Engineer: The target is MIP18 family-like domain-containing protein, possibly a single domain of it.
Target sequence: MISKKDVLGELSLVIDPELNINIVDLGLIYDILIDQKKKSVEIVMTLTSPGCPLAIVFDEWVPNAAKKAAGVGEARVNLVWEPVWNPDKISENGKEELGILQ
Starting nanobody, numbered straight along the chain: QVQLVESGGGLVQAGASLRLSCAASGSLDSSNILRMGWYRQAPGKQRELVAAIQVRRDRTNYADSVKGRFTISRDRAKNMVYLQMNSLKPEDTAVYYCNFVWLEGGELYVSWGQGTQVTVSS

Here is the predicted structure of the unmutated complex.
């Protein structure tokens, strides 16, 4: 069975090359939709800005990472712009890496 | 509107040292800067992080390939970041880019410099 936790674990290894922080810590992953019958996942995610050229890069890197999770046969990115990303979505770890924590 | 300008690159022999500098211009409040960094890109390779400093915590990190040889530092008053590169190897040949990350008005911004060439001959 595909686990959301296992998929998130693999996604945490995907690094935003501009910020050098993983995409889970950046708060870019909004949802992981699992189809256990088809053994597929859909990664609902966003970017830090709408004009970011990394959309093309993540369209390759994110599915490849998700497919490393046990039981995942197919994966794709669903890039969304709602809710709008903001820095409050960054995890405690990400904020520490950026030096935001007080 | 924030422009970053690198300097200090050049052609040197293996074992030599170089010091890169990066200056930010424009209306950038230094209290908004979160992180300053140096990246490099060799021909045919992806850009990689070399060194970074978290400005508010004054915390540094380095790529394994440069630990013990490179040192990142900054001028707190002038929005400048430096990379001291000692014991240079031919493998260090690349275009070096500086990068600033800052937070302003609830938005996260990233600026890059134009790059400075470092060439290390054997």
């Amino acid at each position: 069975m595909i686990s959301k936790k296992d998929v998130l674990g693999e996604l945490s290894l995907v690094i935003d090359p501009e910020l050098n922080i993983n995409i889970v810590d950046l708060g870019l992953i909004y949802d992981i939709l699992i189809d256990q019958k088809k053994k597929s996942v859909e990664i609902v995610m966003t970017l830090t800005s709408p004009g970011c050229p990394l959309a093309i890069v993540f369209d390759e890197w994110v599915p490849n990472a998700a497919k490393k999770a046990a039981g995942v046969g197919e994966a794709r990115v669903n890039l969304v712009w709602e809710p709008v990303w903001n820095p409050d979505k960054i995890s405690e770890n990400g904020k520490e890496e950026l030096g935001i924590l007080q | 509107q924030v422009q970053l300008v690198e300097s200090g690159g050049g052609l040197v022999q293996a074992g030599a040292s170089l010091r890169l500098s990066c200056a930010a211009s424009g209306s950038l409040d230094s209290s908004n800067i979160l992180r300053m960094g140096w990246y490099r890109q060799a021909p045919g390779k992806q850009r990689e992080l070399v060194a970074a400093i978290q400005v508010r915590r004054d915390r540094t990190n380095y790529a394994d390939s440069v630990k013990g040889r490179f040192t990142i530092s900054r001028d707190r008053a002038k929005n400048m970041v430096y990379l001291q590169m000692n014991s240079l190897k031919p493998e260090d040949t690349a275009v070096y880019y500086c990068n600033f990350v800052w937070l302003e008005g609830g938005e996260l911004y990233v600026s890059w410099g134009q790059g400075t060439q470092v060439t290390v001959s054997s």
Structures and binding calls alike are computed from modelled interfaces; nothing here is measured.

Engineer: The first variant pairs p.Arg35Gly in CDR1 with p.Arg57Tyr in CDR2. True or false: relative to the parent sequence, here the starting nanobody, the pair would favor binding to the target.

Analyst: False; it is predicted to disfavor binding, so the parent sequence stays. Both changes remove a positive charge, and glycine leaves no side chain at all. Neither the parent nor the variant is placed reliably on the target, though, so no contact explains the drop, and the two changes can't be separated.

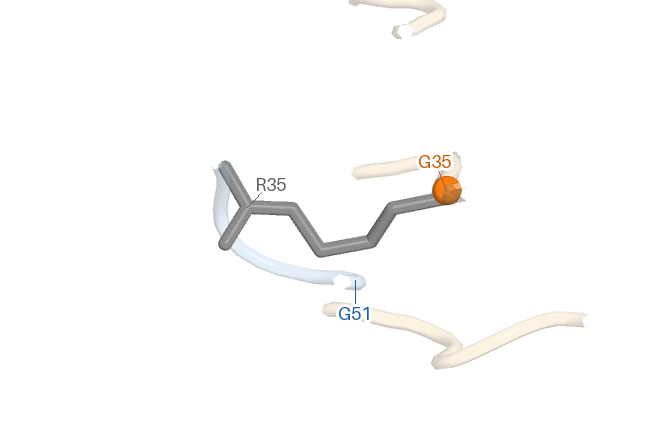
Close-up of p.Arg35Gly, with the old binder laid onto the new pose: old side chain gray, new one orange, target Gly51 blue. The close-ups each come from a single predicted structure, whose polar contacts are dashed; some don't hold up in repeat predictions, and the text doesn't count them.

Engineer: Next is p.Arg35Glu alone, which swaps a positive side chain in CDR1 for a negative one. Would it hurt how this binder sticks to the target?

Analyst: Yes, it's predicted to hurt, and the parent sequence is unchanged. The charge at position 35 is reversed, which may matter, but the model still gives no dependable placement before or after. The reason stays open.

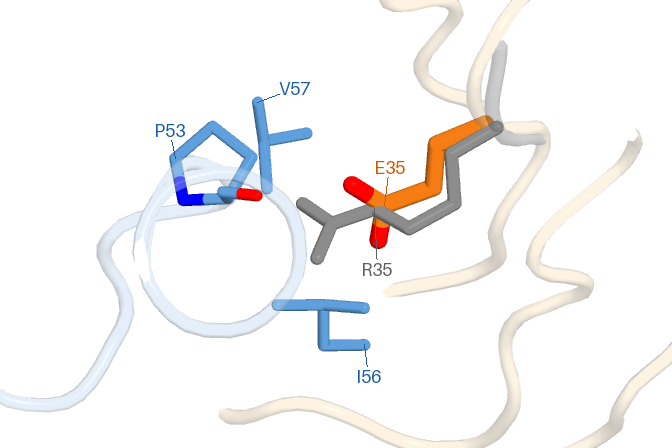
Close-up of p.Arg35Glu, with the old binder laid onto the new pose, near target Pro53, Ile56 and Val57.

Engineer: Now two neighbors in CDR1 change together, p.Leu34Trp and p.Arg35Tyr. Sort the pair into one of three bins: stronger binder, weaker binder, or no change.

Analyst: Weaker binder, by prediction, so it is not carried forward. Two large aromatic rings replace a leucine and an arginine, and that added bulk may be hard to accommodate. Without a trustworthy pose on either side, this is only a guess, and the blame can't be split between them.

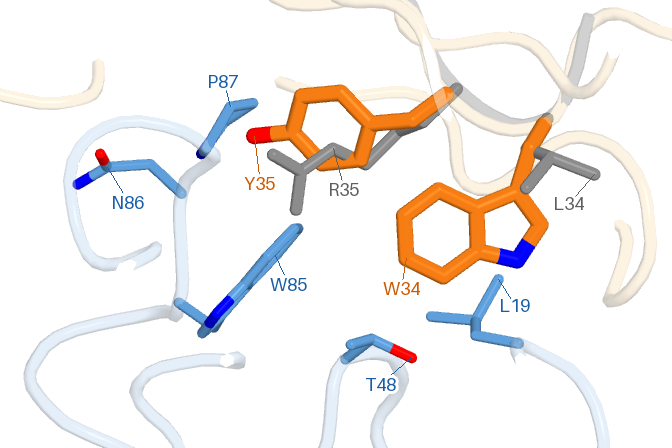
Close-up of p.Leu34Trp and p.Arg35Tyr, with the old binder laid onto the new pose, near target Leu19, Thr48, Trp85, Asn86 and Pro87.

Engineer: In CDR3, p.Leu108Val trims a greasy side chain slightly. I'm tempted to drop it from the panel. Would that mean missing a better binder?

Analyst: No, drop it; binding is predicted to decline, and the parent sequence holds. Valine is still greasy but smaller, so it may bury less surface. The interface remains too uncertain to show which target residues would notice.

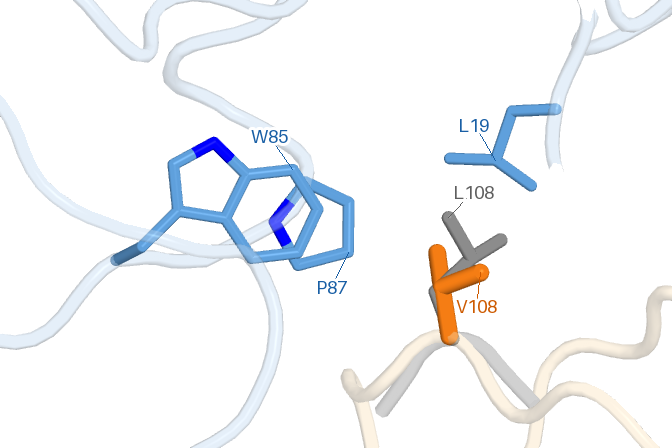
Close-up of p.Leu108Val, near target Leu19, Trp85 and Pro87.

Engineer: One position earlier in CDR3, p.Glu107Leu replaces an acidic side chain with a greasy one. Would you keep that variant or drop it?

Analyst: Keep it; binding is predicted to improve, and this becomes the parent sequence. Glu107 had no reliably modelled contact, whereas Leu107 rests against the target's Ser49 and Pro50. A greasy side chain probably suits that loop better than a charged one.

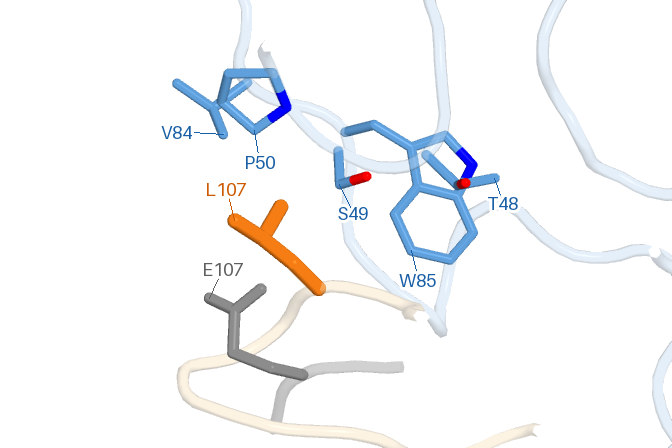
Close-up of p.Glu107Leu, near target Thr48, Ser49, Pro50, Val84 and Trp85.

Engineer: With Leu107 in place, two adjacent CDR2 residues change: p.Asp58Gly and p.Arg59Lys. True or false: relative to the parent sequence, the pair would favor binding.

Analyst: True, and the predicted gain is large, so both changes are carried forward. Asp58 had no steady contact with the target, and Gly58 has none either. Arg59 formed a salt bridge with the target's Glu96, and Lys59 keeps it. Nearby, the binder's Arg56 now lies against target Leu101, while Arg57 loses its contact with Gly99. Removing the negative charge of Asp58 may help beside an acidic target residue, but these contacts don't account for so large a gain, and the pair can't be divided.

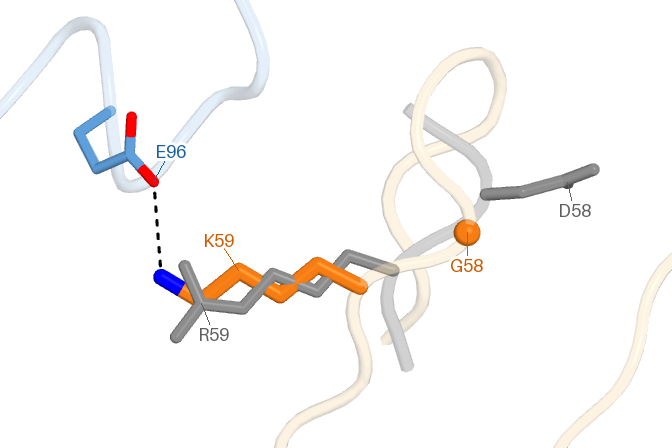
Close-up of p.Asp58Gly and p.Arg59Lys, near target Glu96.

Engineer: Back to CDR1 with p.Arg35Lys, which keeps the positive charge. Would it hurt binding?

Analyst: Yes, it's predicted to hurt, so Arg35 stays. In the parent sequence its side chain hydrogen-bonds to the backbone of the target's Leu19. Lys35 bonds to the backbone of Glu97 instead, and the binder's Leu49 loses its contact with target Asn20. Positive charge alone doesn't seem to be enough here; arginine's larger, flatter head group may suit the spot better.

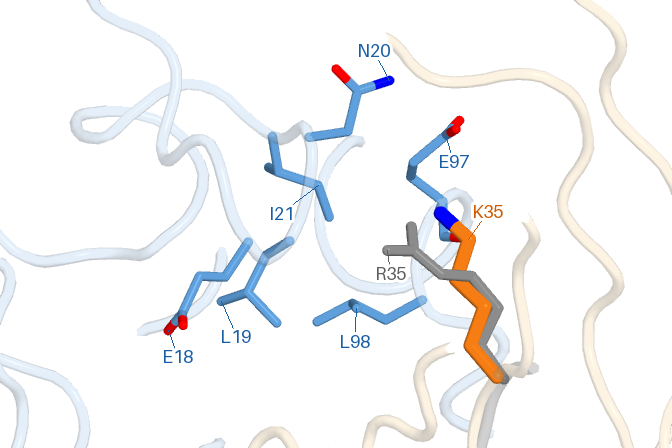
Close-up of p.Arg35Lys, near target Glu18, Leu19, Asn20, Ile21, Glu97 and Leu98.

Engineer: Next door, p.Leu34Phe puts an aromatic ring where leucine was. Stronger binder, weaker binder, or no change?

Analyst: Weaker binder, by prediction, and the parent sequence stands. Both side chains sit against the target's Ile100, so that contact survives. The losses are in CDR2: Gln54 leaves Leu98, and Arg56 and Arg57 both leave Leu101. The bulkier ring may be pushing that neighboring loop out of place.

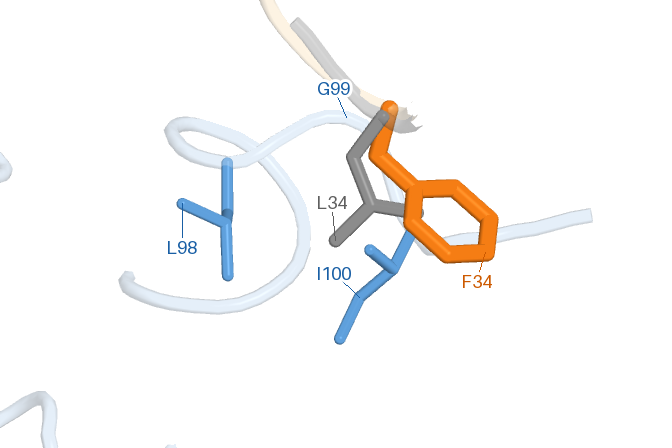
Close-up of p.Leu34Phe, near target Leu98, Gly99 and Ile100.

Engineer: This variant joins p.Leu34Ile in CDR1 to p.Leu108Ser in CDR3. I'm tempted to leave it out. Would that cost us a better binder?

Analyst: No, leave it out; binding is predicted to fall sharply. In the parent sequence Leu34 touches the target's Ile100, and Leu108 nestles against Leu19, Thr48 and Trp85. With both changed, the model can no longer place either one reliably. Small, polar serine is a poor match for Leu19 and Trp85, which may be part of the trouble, but the pair doesn't show how much each change costs.

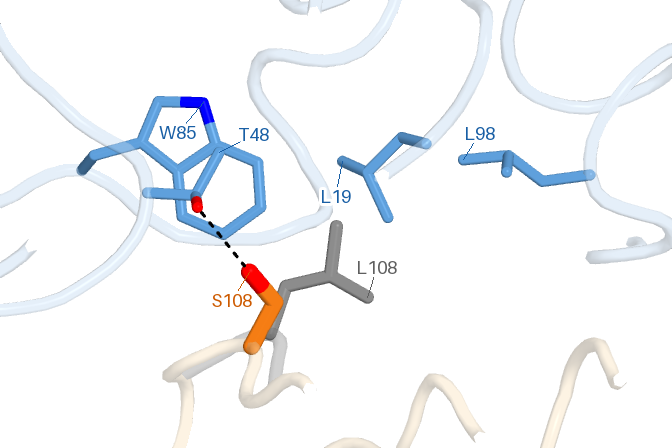
Close-up of p.Leu108Ser, near target Leu19, Thr48, Trp85 and Leu98.

Engineer: Now two arginines become aromatic, p.Arg35Trp in CDR1 and p.Arg56Tyr in CDR2. Keep the variant or drop it?

Analyst: Drop it; predicted binding suffers badly. Arg35's hydrogen bond to the backbone of Leu19 and Arg56's contact with Leu101 both disappear from the reliable picture. Tryptophan is bulky and uncharged, so it probably can't stand in for arginine at 35. Which change does more of the damage is unresolved.

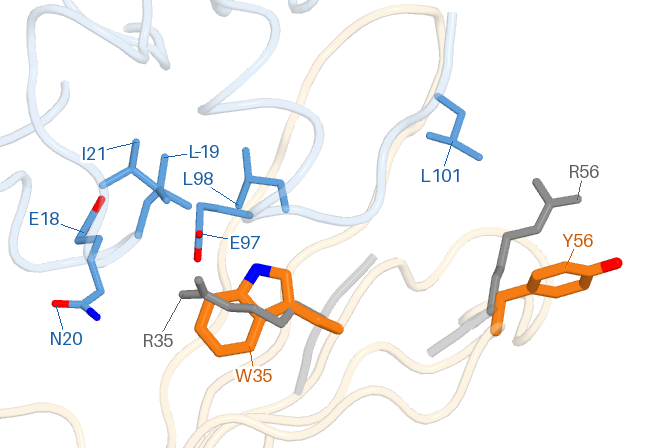
Close-up of p.Arg35Trp and p.Arg56Tyr, near target Glu18, Leu19, Asn20, Ile21, Glu97, Leu98 and Leu101.

Engineer: p.Leu107Ile rearranges the greasy side chain in CDR3 without changing its size. True or false: it would favor binding relative to the parent sequence.

Analyst: False; binding is predicted to be essentially unaffected, and Leu107 is retained. Ile107 loses the steady contact with Ser49 and Pro50, and Arg56 moves off Leu101, so the contacts alone would suggest a loss. Perhaps being greasy matters more at 107 than the exact shape.

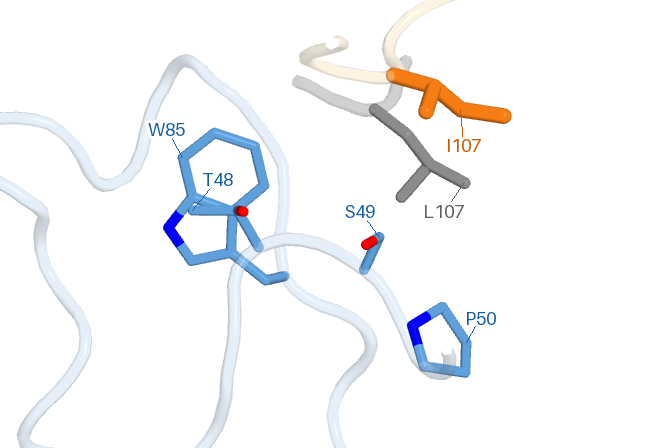
Close-up of p.Leu107Ile, near target Thr48, Ser49, Pro50 and Trp85.

Engineer: The next variant combines p.Gln54Asn in CDR2, one carbon shorter, with p.Val101Ile in CDR3, one carbon larger. Does it hurt?

Analyst: Yes, and the predicted harm is large, so neither change is kept. Gln54's side chain hydrogen-bonds to the backbones of Glu96 and Glu97 and lies against Leu98 and Gly99; Asn54 keeps only Gly99. Ile101 holds Val101's contact with Leu19 and adds Leu98, yet the binder's Val110 lets go of Leu19. Asparagine has the same amide as glutamine but may be too short to reach. The pairing leaves the share of each change unsettled.

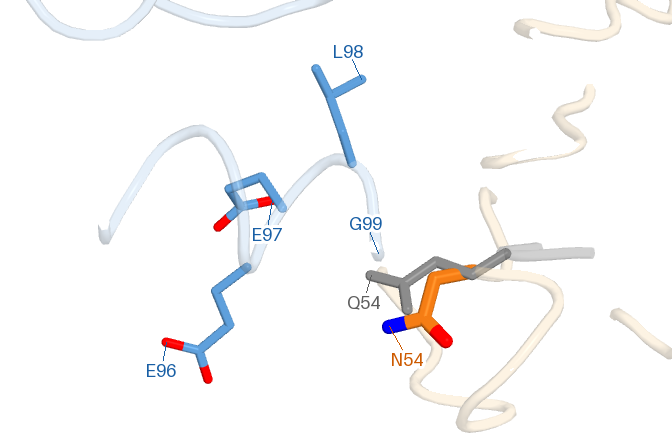
Close-up of p.Gln54Asn, near target Glu96, Glu97, Leu98 and Gly99.

Engineer: Elsewhere in CDR3, p.Trp102Tyr trades one aromatic for a smaller one that carries a hydroxyl. Which bin?

Analyst: Stronger binder, by prediction, and it becomes the parent sequence. Neither Trp102 nor Tyr102 has a steady contact with the target. What changes is nearby: the backbone of Leu108 gains hydrogen bonds to the target's Thr48 and Ser49. The smaller ring may let the loop settle closer, an indirect effect.

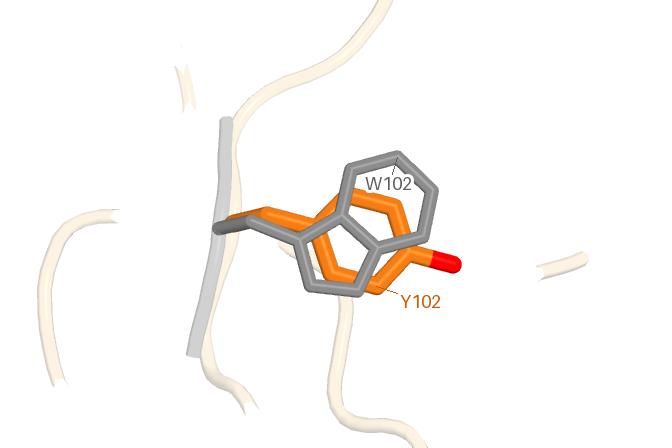
Close-up of p.Trp102Tyr, with no target residue close enough to be drawn.

Engineer: With Tyr102 in place, two CDR3 leucines become aromatic: p.Leu103Phe and p.Leu108Trp. I'm tempted to drop the pair. Would we miss a better binder?

Analyst: No, drop it; binding is predicted to decline steeply. Leu103 only grazes the target's Pro87, but Leu108 is central, set against Leu19, Thr48 and Trp85 with its backbone bonded to Thr48 and Ser49. In the variant neither position is placed dependably. Tryptophan may be too large for the space leucine fills, though the paired change leaves that unproven.

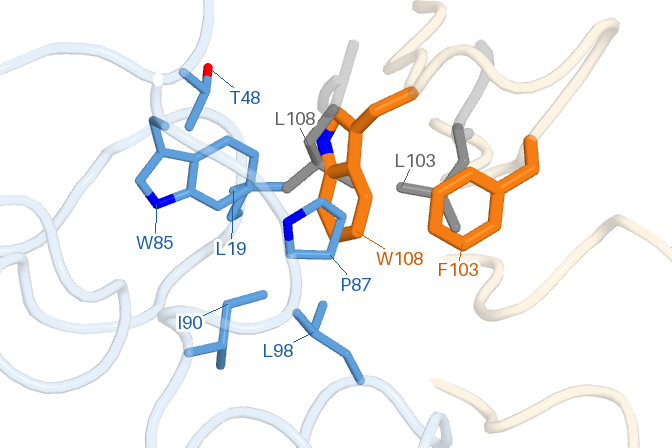
Close-up of p.Leu103Phe and p.Leu108Trp, near target Leu19, Thr48, Trp85, Pro87, Ile90 and Leu98.

Engineer: In CDR2, p.Arg56Val exchanges a long charged side chain for a short greasy one. Keep it or drop it?

Analyst: Either way; predicted binding hardly shifts, and the parent sequence keeps Arg56. Arginine lies along the target's Leu101, while valine makes only marginal contact with it. That contact probably contributes little to the prediction.

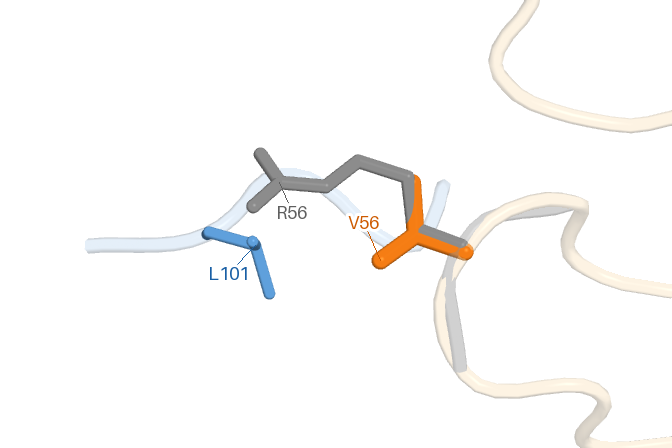
Close-up of p.Arg56Val, near target Leu101.

Engineer: Now p.Arg35Lys returns, this time with p.Gln54Phe in CDR2. True or false: together they would favor binding relative to the parent sequence.

Analyst: False; they are predicted to disfavor it strongly, and the parent sequence stays. The whole binder shifts. Lys35 gains hydrogen bonds to the backbone of Glu18 and to Asn20, and Phe54 meets Ile21 and Leu98. In exchange, Gln54's hydrogen bond to the backbone of Glu96 goes, as do the salt bridges from Arg57 and Lys59 to Glu96. Losing those charge pairs may outweigh the new contacts, but the two changes can't be judged separately.

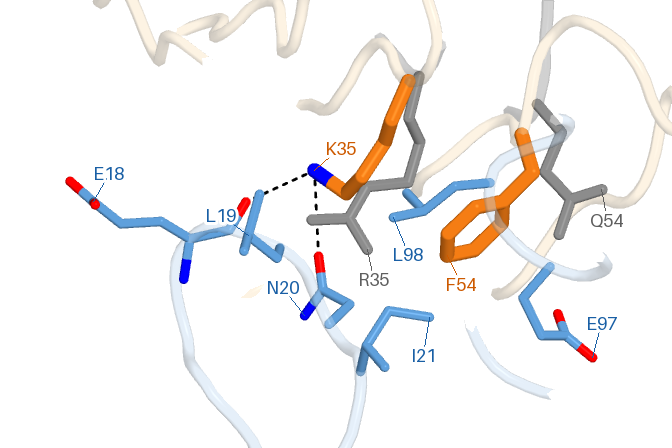
Close-up of p.Arg35Lys and p.Gln54Phe, with the old binder laid onto the new pose, near target Glu18, Leu19, Asn20, Ile21, Glu97 and Leu98.

Engineer: So which sequence ends up best?

Analyst: The one carrying p.Glu107Leu, p.Asp58Gly, p.Arg59Lys and p.Trp102Tyr. It is predicted to bind far better than the starting nanobody, with moderate confidence in its modelled interface.
Best design: QVQLVESGGGLVQAGASLRLSCAASGSLDSSNILRMGWYRQAPGKQRELVAAIQVRRGKTNYADSVKGRFTISRDRAKNMVYLQMNSLKPEDTAVYYCNFVYLEGGLLYVSWGQGTQVTVSS

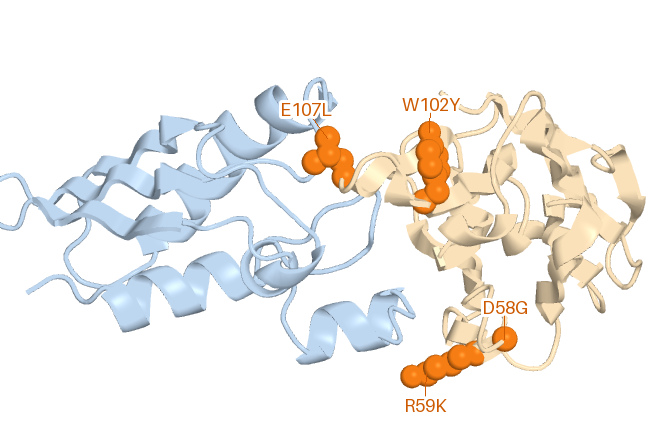
The whole final complex, with the target pale blue, the binder pale orange, and the side chains that differ from the start shown as orange spheres.

Engineer: What does this target want from a binder?

Analyst: The predictions favor a greasy CDR3 against the target's Leu19, Thr48, Ser49, Pro50 and Trp85. Leucine is the best choice tried at 108: valine alone is worse, and serine and tryptophan each appear in much worse pairs. At 107, leucine or isoleucine does equally well, and both look preferable to the original glutamate.

In CDR1, keep Arg35, since every variant that replaces it is predicted to be worse, including lysine on its own. Keep Leu34 too: phenylalanine alone weakens binding, while isoleucine and tryptophan were tried only in losing pairs.

In CDR2, basic side chains at 57 and 59 suit acidic Glu96, and glycine at 58 with lysine at 59 is favored as a pair. Gln54 looks worth keeping for its backbone hydrogen bond, though its replacements were tested only alongside other changes. Position 56 is more forgiving, at least toward valine.

Avoid extra bulk at 34, and be wary of it at 108. Finally, watch residues that don't touch the target: tyrosine at 102 is favored without any steady contact of its own.